# Mutations in a minibinder against RimM

A phenylalanine projects from a strand of the 16S rRNA processing protein RimM, amid valines, polar residues and charged side chains. This surface is the target of a 94-residue minibinder.

Target sequence: MAIFDDLRALYDNGWDASFDYKGQVCGIFPNSVYDIVVVLGDNKFKVSSFDELISLQIKGKTLLEIMSEVEVQYG

Starting binder: RRLPRNVTLRIMHDGLRYTTRYRRDPATGRLVPIEARVADVGTYRRSPIPAEPYGLSDDELFDLIDEEYAAMVDDAVLRFFLPDGIRIFVLRDD

Here is the predicted structure of the unmutated complex.
Amino acid sequence: MAIFDDLRALYDNGWDASFDYKGQVCGIFPNSVYDIVVVLGDNKFKVSSFDELISLQIKGKTLLEIMSEVEVQYG
Amino acid sequence: RRLPRNVTLRIMHDGLRYTTRYRRDPATGRLVPIEARVADVGTYRRSPIPAEPYGLSDDELFDLIDEEYAAMVDDAVLRFFLPDGIRIFVLRDD
């Protein structure tokens, strides 16, 4: 649950996160609590809540699962 | 060519985030701003921002972006690491 707690803190405070996944640049860029841009390599997503953020999936994996596989830089 | 027509810059420096949107002017081939630059201080609060928060002129930054895209990159996001802990993310909007 450490990644979940970190993501909650990111969402509540509006900090960015970035990481590399399978050789591609990825990031989470909150603009407001209702407008979060998530980029996973070639794909760009906009979500409007924390629940949508943690429910986001790419090729059958959630954001949390992807972030658990990589080193995430916050802020 | 593969140069983006629309980009959003997200710059992280010293706990601040700067967001600006740019559109490519078809007459000059240069990126031009299409909205005021806004800064975020990590609490979703917006505040006025310095003109050049990353130590480069706009022309220098745009050349760096165009060089990267010309060099084969068609990704939705580019990432630059600059001195002093500055991080620049270029989000391709088109």

Every verdict on binding comes from a modelled interface, so structures and outcomes alike are computed rather than measured. Each variant is built on and compared with the reference, the best design up to that point. All mutations are in the binder.

## L91I

Q: What happens when L91I swaps leucine for its isomer in strand 6?

A: Predicted affinity increases, and this variant becomes the reference. Both side chains rest against target Phe29, so that contact does not explain the gain. Isoleucine branches at its beta carbon and may suit the strand better. Elsewhere, a backbone hydrogen bond to target Asn13 shifts from binder Thr43 to Tyr44.

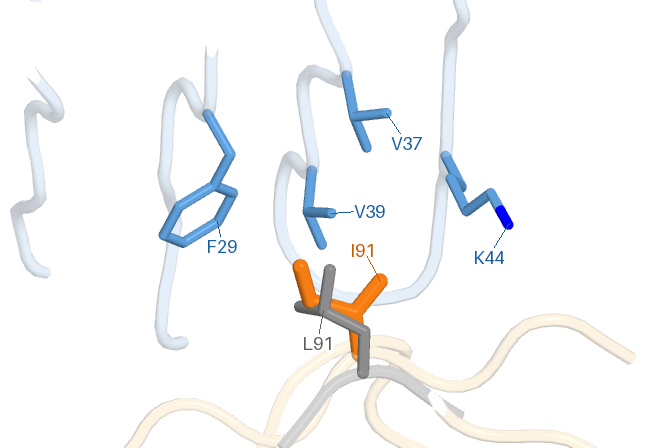
L91I, with the old side chain gray, the new one orange, and target Phe29, Val37, Val39 and Lys44 blue. Throughout, dashed lines are the polar contacts of just the one model drawn; the text counts only contacts that most of the models share.

## V77E

Q: How does V77E, an acid in strand 5, fare?

A: It is predicted to bind far worse. Binder Val77 lies against target Val25 and Val39, whereas the variant cannot be placed reliably. Burying a charge among those valines is probably costly.

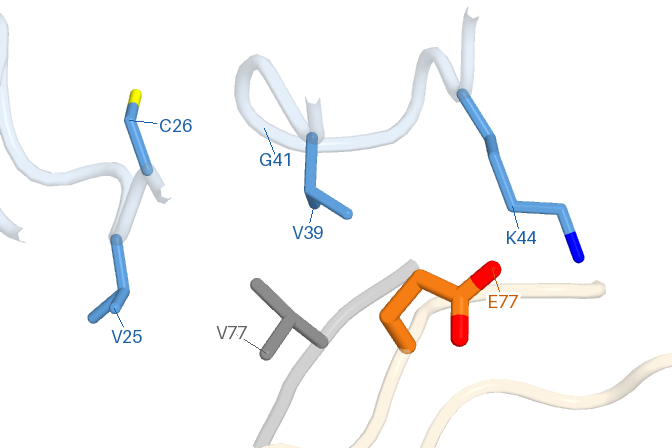
V77E beside target Val25, Cys26 and Val39.

## R10L

Q: What does R10L do in strand 1?

A: The mutation is predicted to destabilize the complex severely. Binder Arg10 forms a salt bridge with target Asp16, leans on Phe29, and hydrogen-bonds to Asn31 and the Pro30 backbone. The variant's binding mode is uncertain, but a leucine side chain can supply none of those polar bonds.

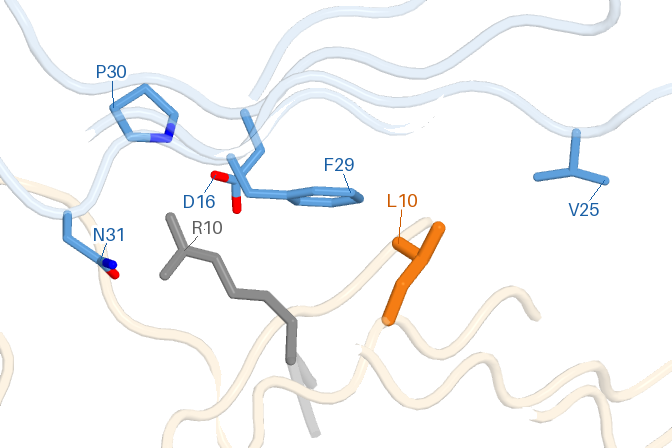
R10L with target Asp16, Phe29, Pro30 and Asn31.

## R10I

Q: How does beta-branched R10I compare with the reference?

A: It underperforms badly in silico, with no dependable model of the complex. Isoleucine's preference for strands apparently cannot replace arginine's charge and hydrogen bonds.

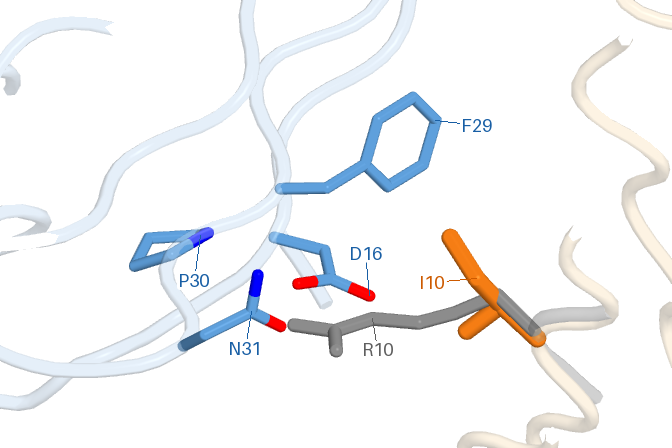
R10I overlaid on the reference pose, near target Asp16, Phe29 and Asn31.

## D93K

Q: What follows when D93K reverses a charge near the binder's C-terminus?

A: Predicted affinity decreases sharply. Binder Asp93 pairs with target Lys44 in the reference. The variant has no trustworthy placement, plausibly because lysine turns that attraction into repulsion.

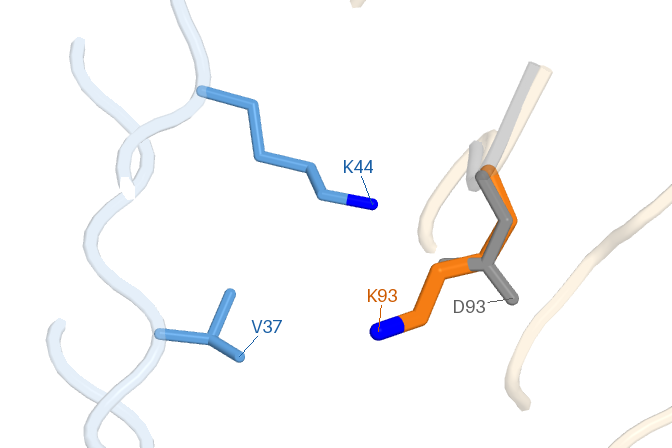
D93K overlaid on the reference pose, with target Val37 and Lys44.

## R10E

Q: What is the effect of R10E, which keeps a long, polar side chain?

A: Much worse binding is predicted, and the geometry is unresolved. Glutamate would bring a negative charge toward target Asp16. All three replacements suggest that this position needs arginine's combination of positive charge, reach and hydrogen-bond donors.

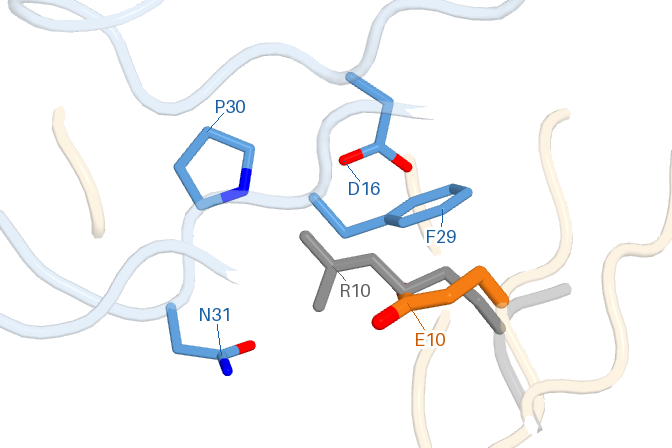
R10E near target Asp16, Phe29, Pro30 and Asn31.

## V77Y

Q: How does strand 5 respond to an aromatic ring, V77Y?

A: The variant underperforms in silico. Binder Tyr77 retains contact with target Val25 and Val39, adds Cys26, Gly27 and Phe29, and hydrogen-bonds to the Cys26 backbone. These additions do not explain the loss. The ring may force the binder to adjust, as the backbone bond to target Asn13 moves back from binder Tyr44 to Thr43.

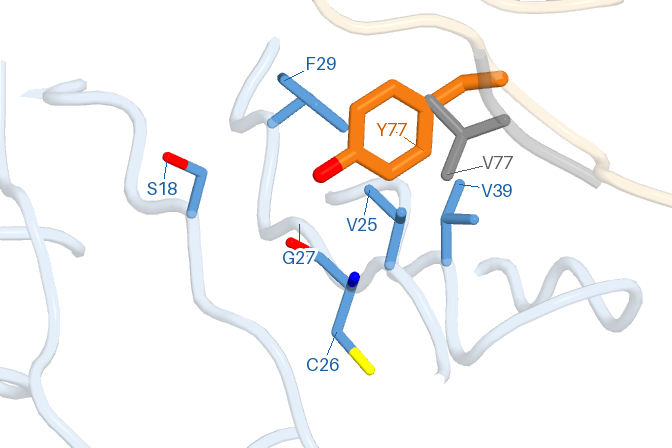
V77Y among target Val25, Cys26, Gly27, Phe29 and Val39.

## F89M

Q: What if F89M trades a ring for a flexible chain in strand 6?

A: Predicted affinity decreases. Methionine still meets target Ser18 and Phe29, though it may fit them less snugly than a flat ring. Binder Arg87 also loses its hydrogen bond to the backbone of target Gly75, and the bond to target Asn13 passes from binder Tyr44 to Thr43.

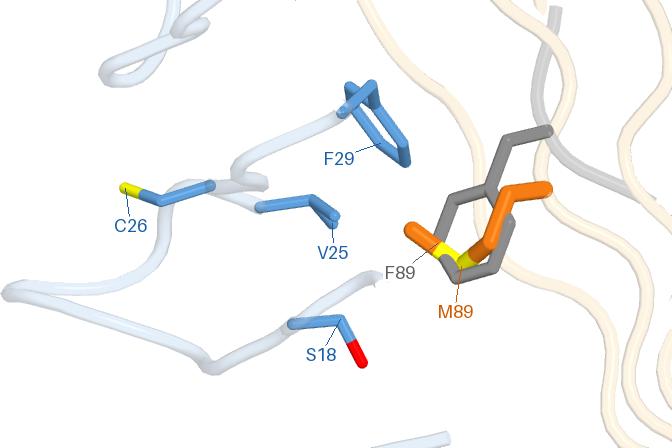
F89M beside target Ser18 and Phe29.

## G42F

Q: What comes of adding a large side chain to a loop with G42F?

A: Predicted binding is essentially unchanged, so the reference stays. Binder Gly42 only grazes target Asn13, Gly14 and Trp15, while phenylalanine reaches target Gly75. That new contact seems to bring no net benefit.

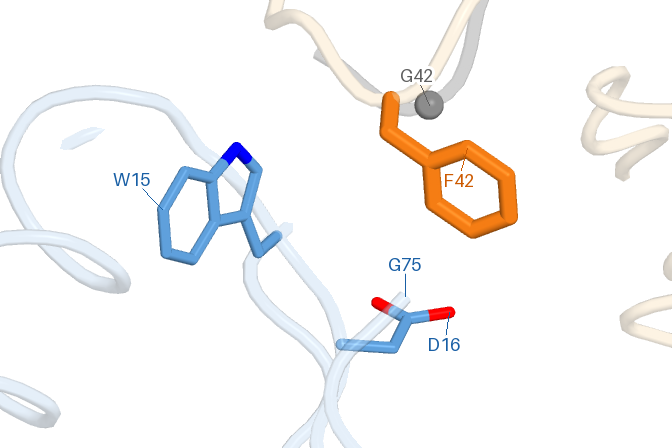
G42F with target Trp15, Asp16 and Gly75.

## V77I

Q: Does the extra carbon of V77I change the ranking?

A: The variant ties with the reference in silico, or nearly so, and is not kept. Isoleucine preserves the contacts with target Val25 and Val39 and extends to Phe29. The patch appears to tolerate a slightly larger, similarly branched side chain without rewarding it.

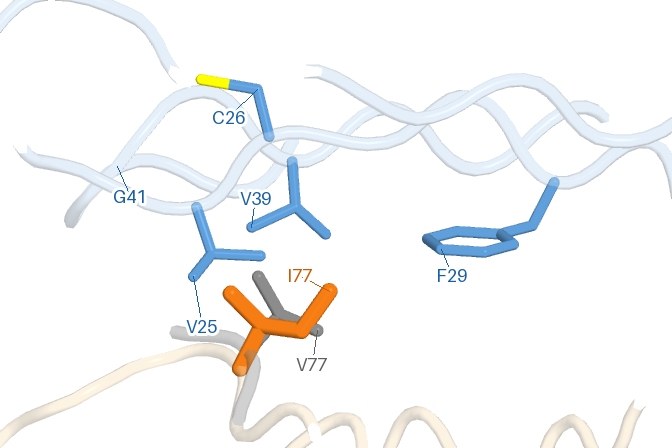
V77I near target Val25, Phe29 and Val39.

## R17L and R79E

Q: How do R17L in strand 2 and R79E in strand 5 act together?

A: The pair is predicted to destabilize the complex. Binder Leu17 still touches target Asp16 but lacks arginine's salt bridge to it and hydrogen bond to the Gly14 backbone. Binder Arg79 bridges to target Asp20 and contacts Val25, whereas Glu79 finds no lasting partner. Binder Arg87 gains a hydrogen bond to target Ser18, and binder Tyr44 loses its backbone bond to target Asn13. Either mutation, or both, could be responsible.

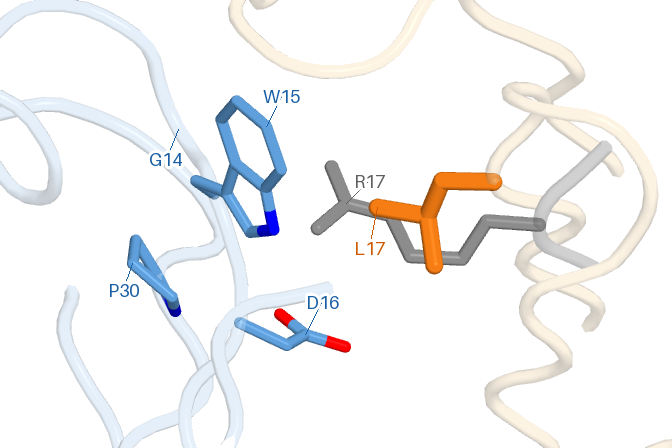
R17L beside target Gly14, Trp15 and Asp16.

## R17D

Q: Where does R17D rank on its own?

A: It underperforms by a wide margin in silico. No reliable arrangement emerges, and a likely cause is that aspartate puts a like charge beside target Asp16, formerly arginine's partner.

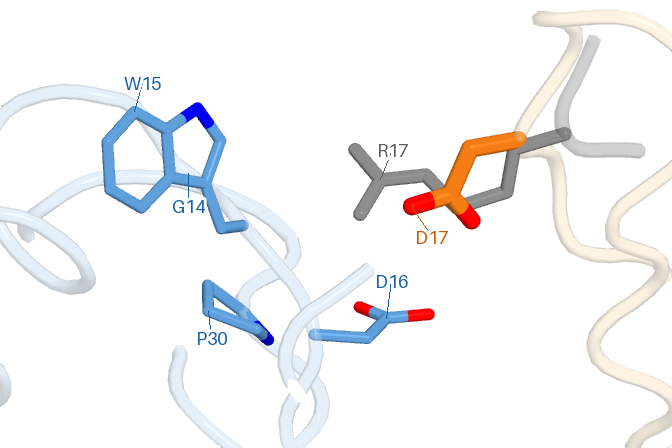
R17D overlaid on the reference pose, near target Gly14 and Asp16.

## V77L and F89R

Q: What results from combining V77L with F89R?

A: The variant is predicted to bind far worse, and its contacts cannot be assigned. In the reference, these positions cover target Val25, Val39, Ser18 and Phe29. Arginine may bring charge onto a largely nonpolar patch, and leucine may fit differently from valine, but neither mutation is tested alone.

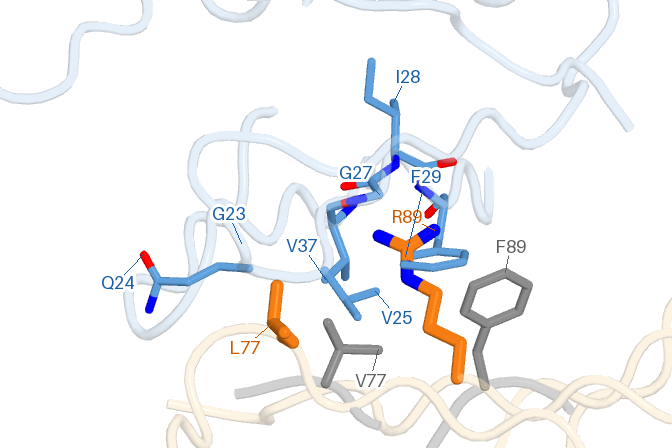
V77L and F89R overlaid on the reference pose, with target Val25, Phe29 and Val37.

## R5D

Q: What does R5D, a charge reversal in the N-terminal loop, do?

A: It outperforms the reference in silico and is carried forward with L91I. Neither arginine nor aspartate here maintains contact with the target, so direct interactions leave the gain unexplained.

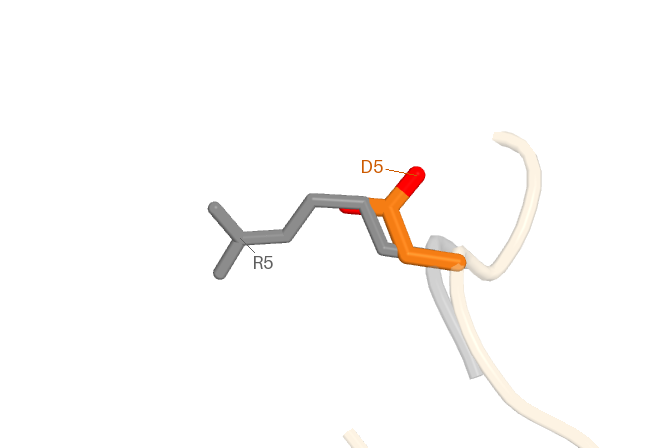
R5D, with no target residue close enough to be drawn.

## R17M

Q: How does the long, uncharged side chain of R17M perform?

A: Worse binding is predicted. Methionine merely brushes target Asp16, giving up the salt bridge and the bond to the Gly14 backbone. Other contacts rearrange: binder Asp75 and Arg79 gain hydrogen bonds to target Val25 and Ser18, respectively, while binder Tyr44 loses its backbone bond to target Asn13. Length alone seems insufficient at position 17.

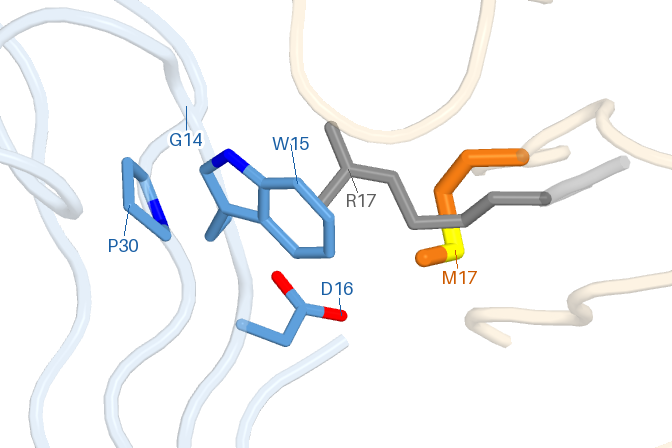
R17M with target Gly14, Trp15 and Asp16.

## R17I and F89M

Q: What happens when R17I accompanies F89M?

A: Predicted affinity decreases steeply, leaving the complex poorly defined. The variant removes both an arginine that grips target Asp16 and the ring that meets target Phe29. F89M alone underperforms an earlier reference less severely, so the penalties may accumulate, though R17I is never isolated.

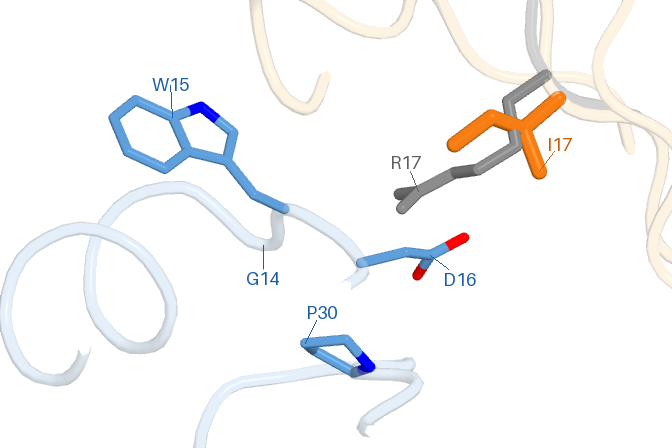
R17I overlaid on the reference pose, beside target Gly14 and Asp16.

## V77A

Q: How does shortening a side chain with V77A affect the complex?

A: It is predicted to destabilize it. In the current reference, binder Val77 touches target Val25, Phe29 and Val39, but alanine reaches only Val39. The backbone bond between binder Tyr44 and target Asn13 also disappears. Alanine probably leaves the patch underfilled.

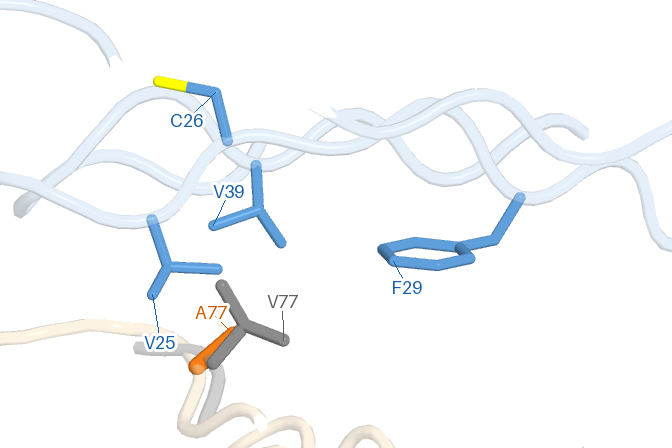
V77A near target Val25, Phe29 and Val39.

## A51L and D75S

Q: What is the joint effect of the loop mutations A51L and D75S?

A: Together they are predicted to stabilize the complex, and both are kept. Binder Asp75 sits near the like charge of target Asp42, whereas Ser75 is neutral and hydrogen-bonds to the backbone of target Gly41. Binder position 51 has no persistent target contact with either side chain. Relief of repulsion is a plausible explanation, but the two contributions cannot be separated.

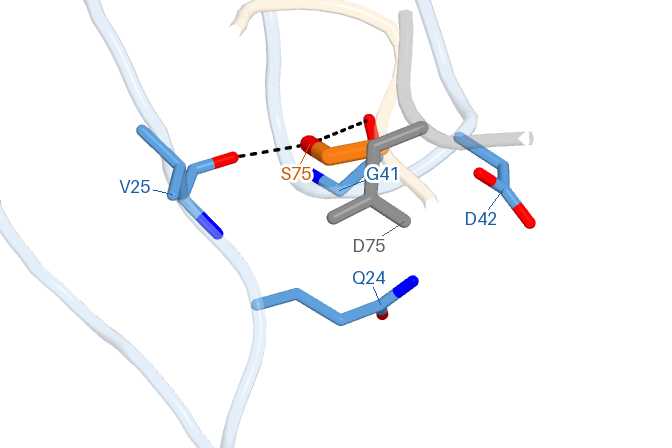
D75S beside target Gly41 and Asp42.

## What RimM wants from a binder

The best design overall carries L91I, R5D, A51L and D75S. Its interface is modelled with confidence, and it is predicted to bind far better than the start.

Final binder: RRLPDNVTLRIMHDGLRYTTRYRRDPATGRLVPIEARVADVGTYRRSPIPLEPYGLSDDELFDLIDEEYAAMVDSAVLRFFLPDGIRIFVIRDD

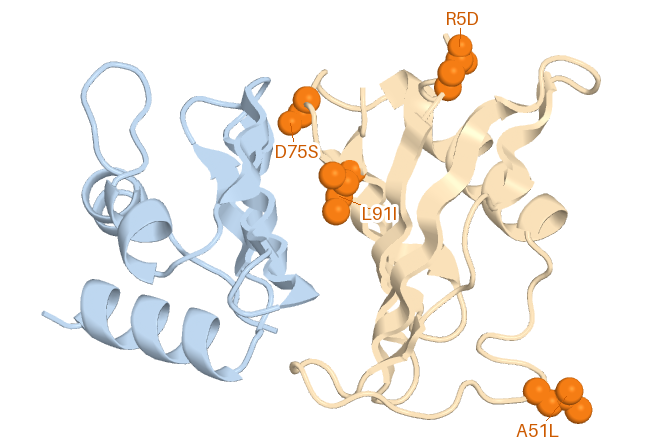
The final complex, with the target pale blue, the binder pale orange, and side chains that differ from the start as orange spheres.

The predictions favor arginine at binder positions 10 and 17, both pairing with target Asp16 and bonding to the target backbone, and an aspartate at 93 facing target Lys44. Over the nonpolar patch of target Val25, Phe29 and Val39, they favor valine or isoleucine at binder position 77, phenylalanine at 89 and isoleucine at 91. Binder Tyr44 also nestles against target Tyr11 through Gly14 and Pro30 through Val33, although no variant tests it.

A small, neutral polar residue at binder position 75 appears to suit the area near target Asp42, with the caveat that it arrives alongside A51L. Aspartate at binder position 5 is favored for no evident interface reason. The predictions argue against placing like charges opposite target Asp16 or Lys44, exchanging the key arginines for hydrophobic residues, removing the ring at 89, and making position 77 acidic, tiny or bulky.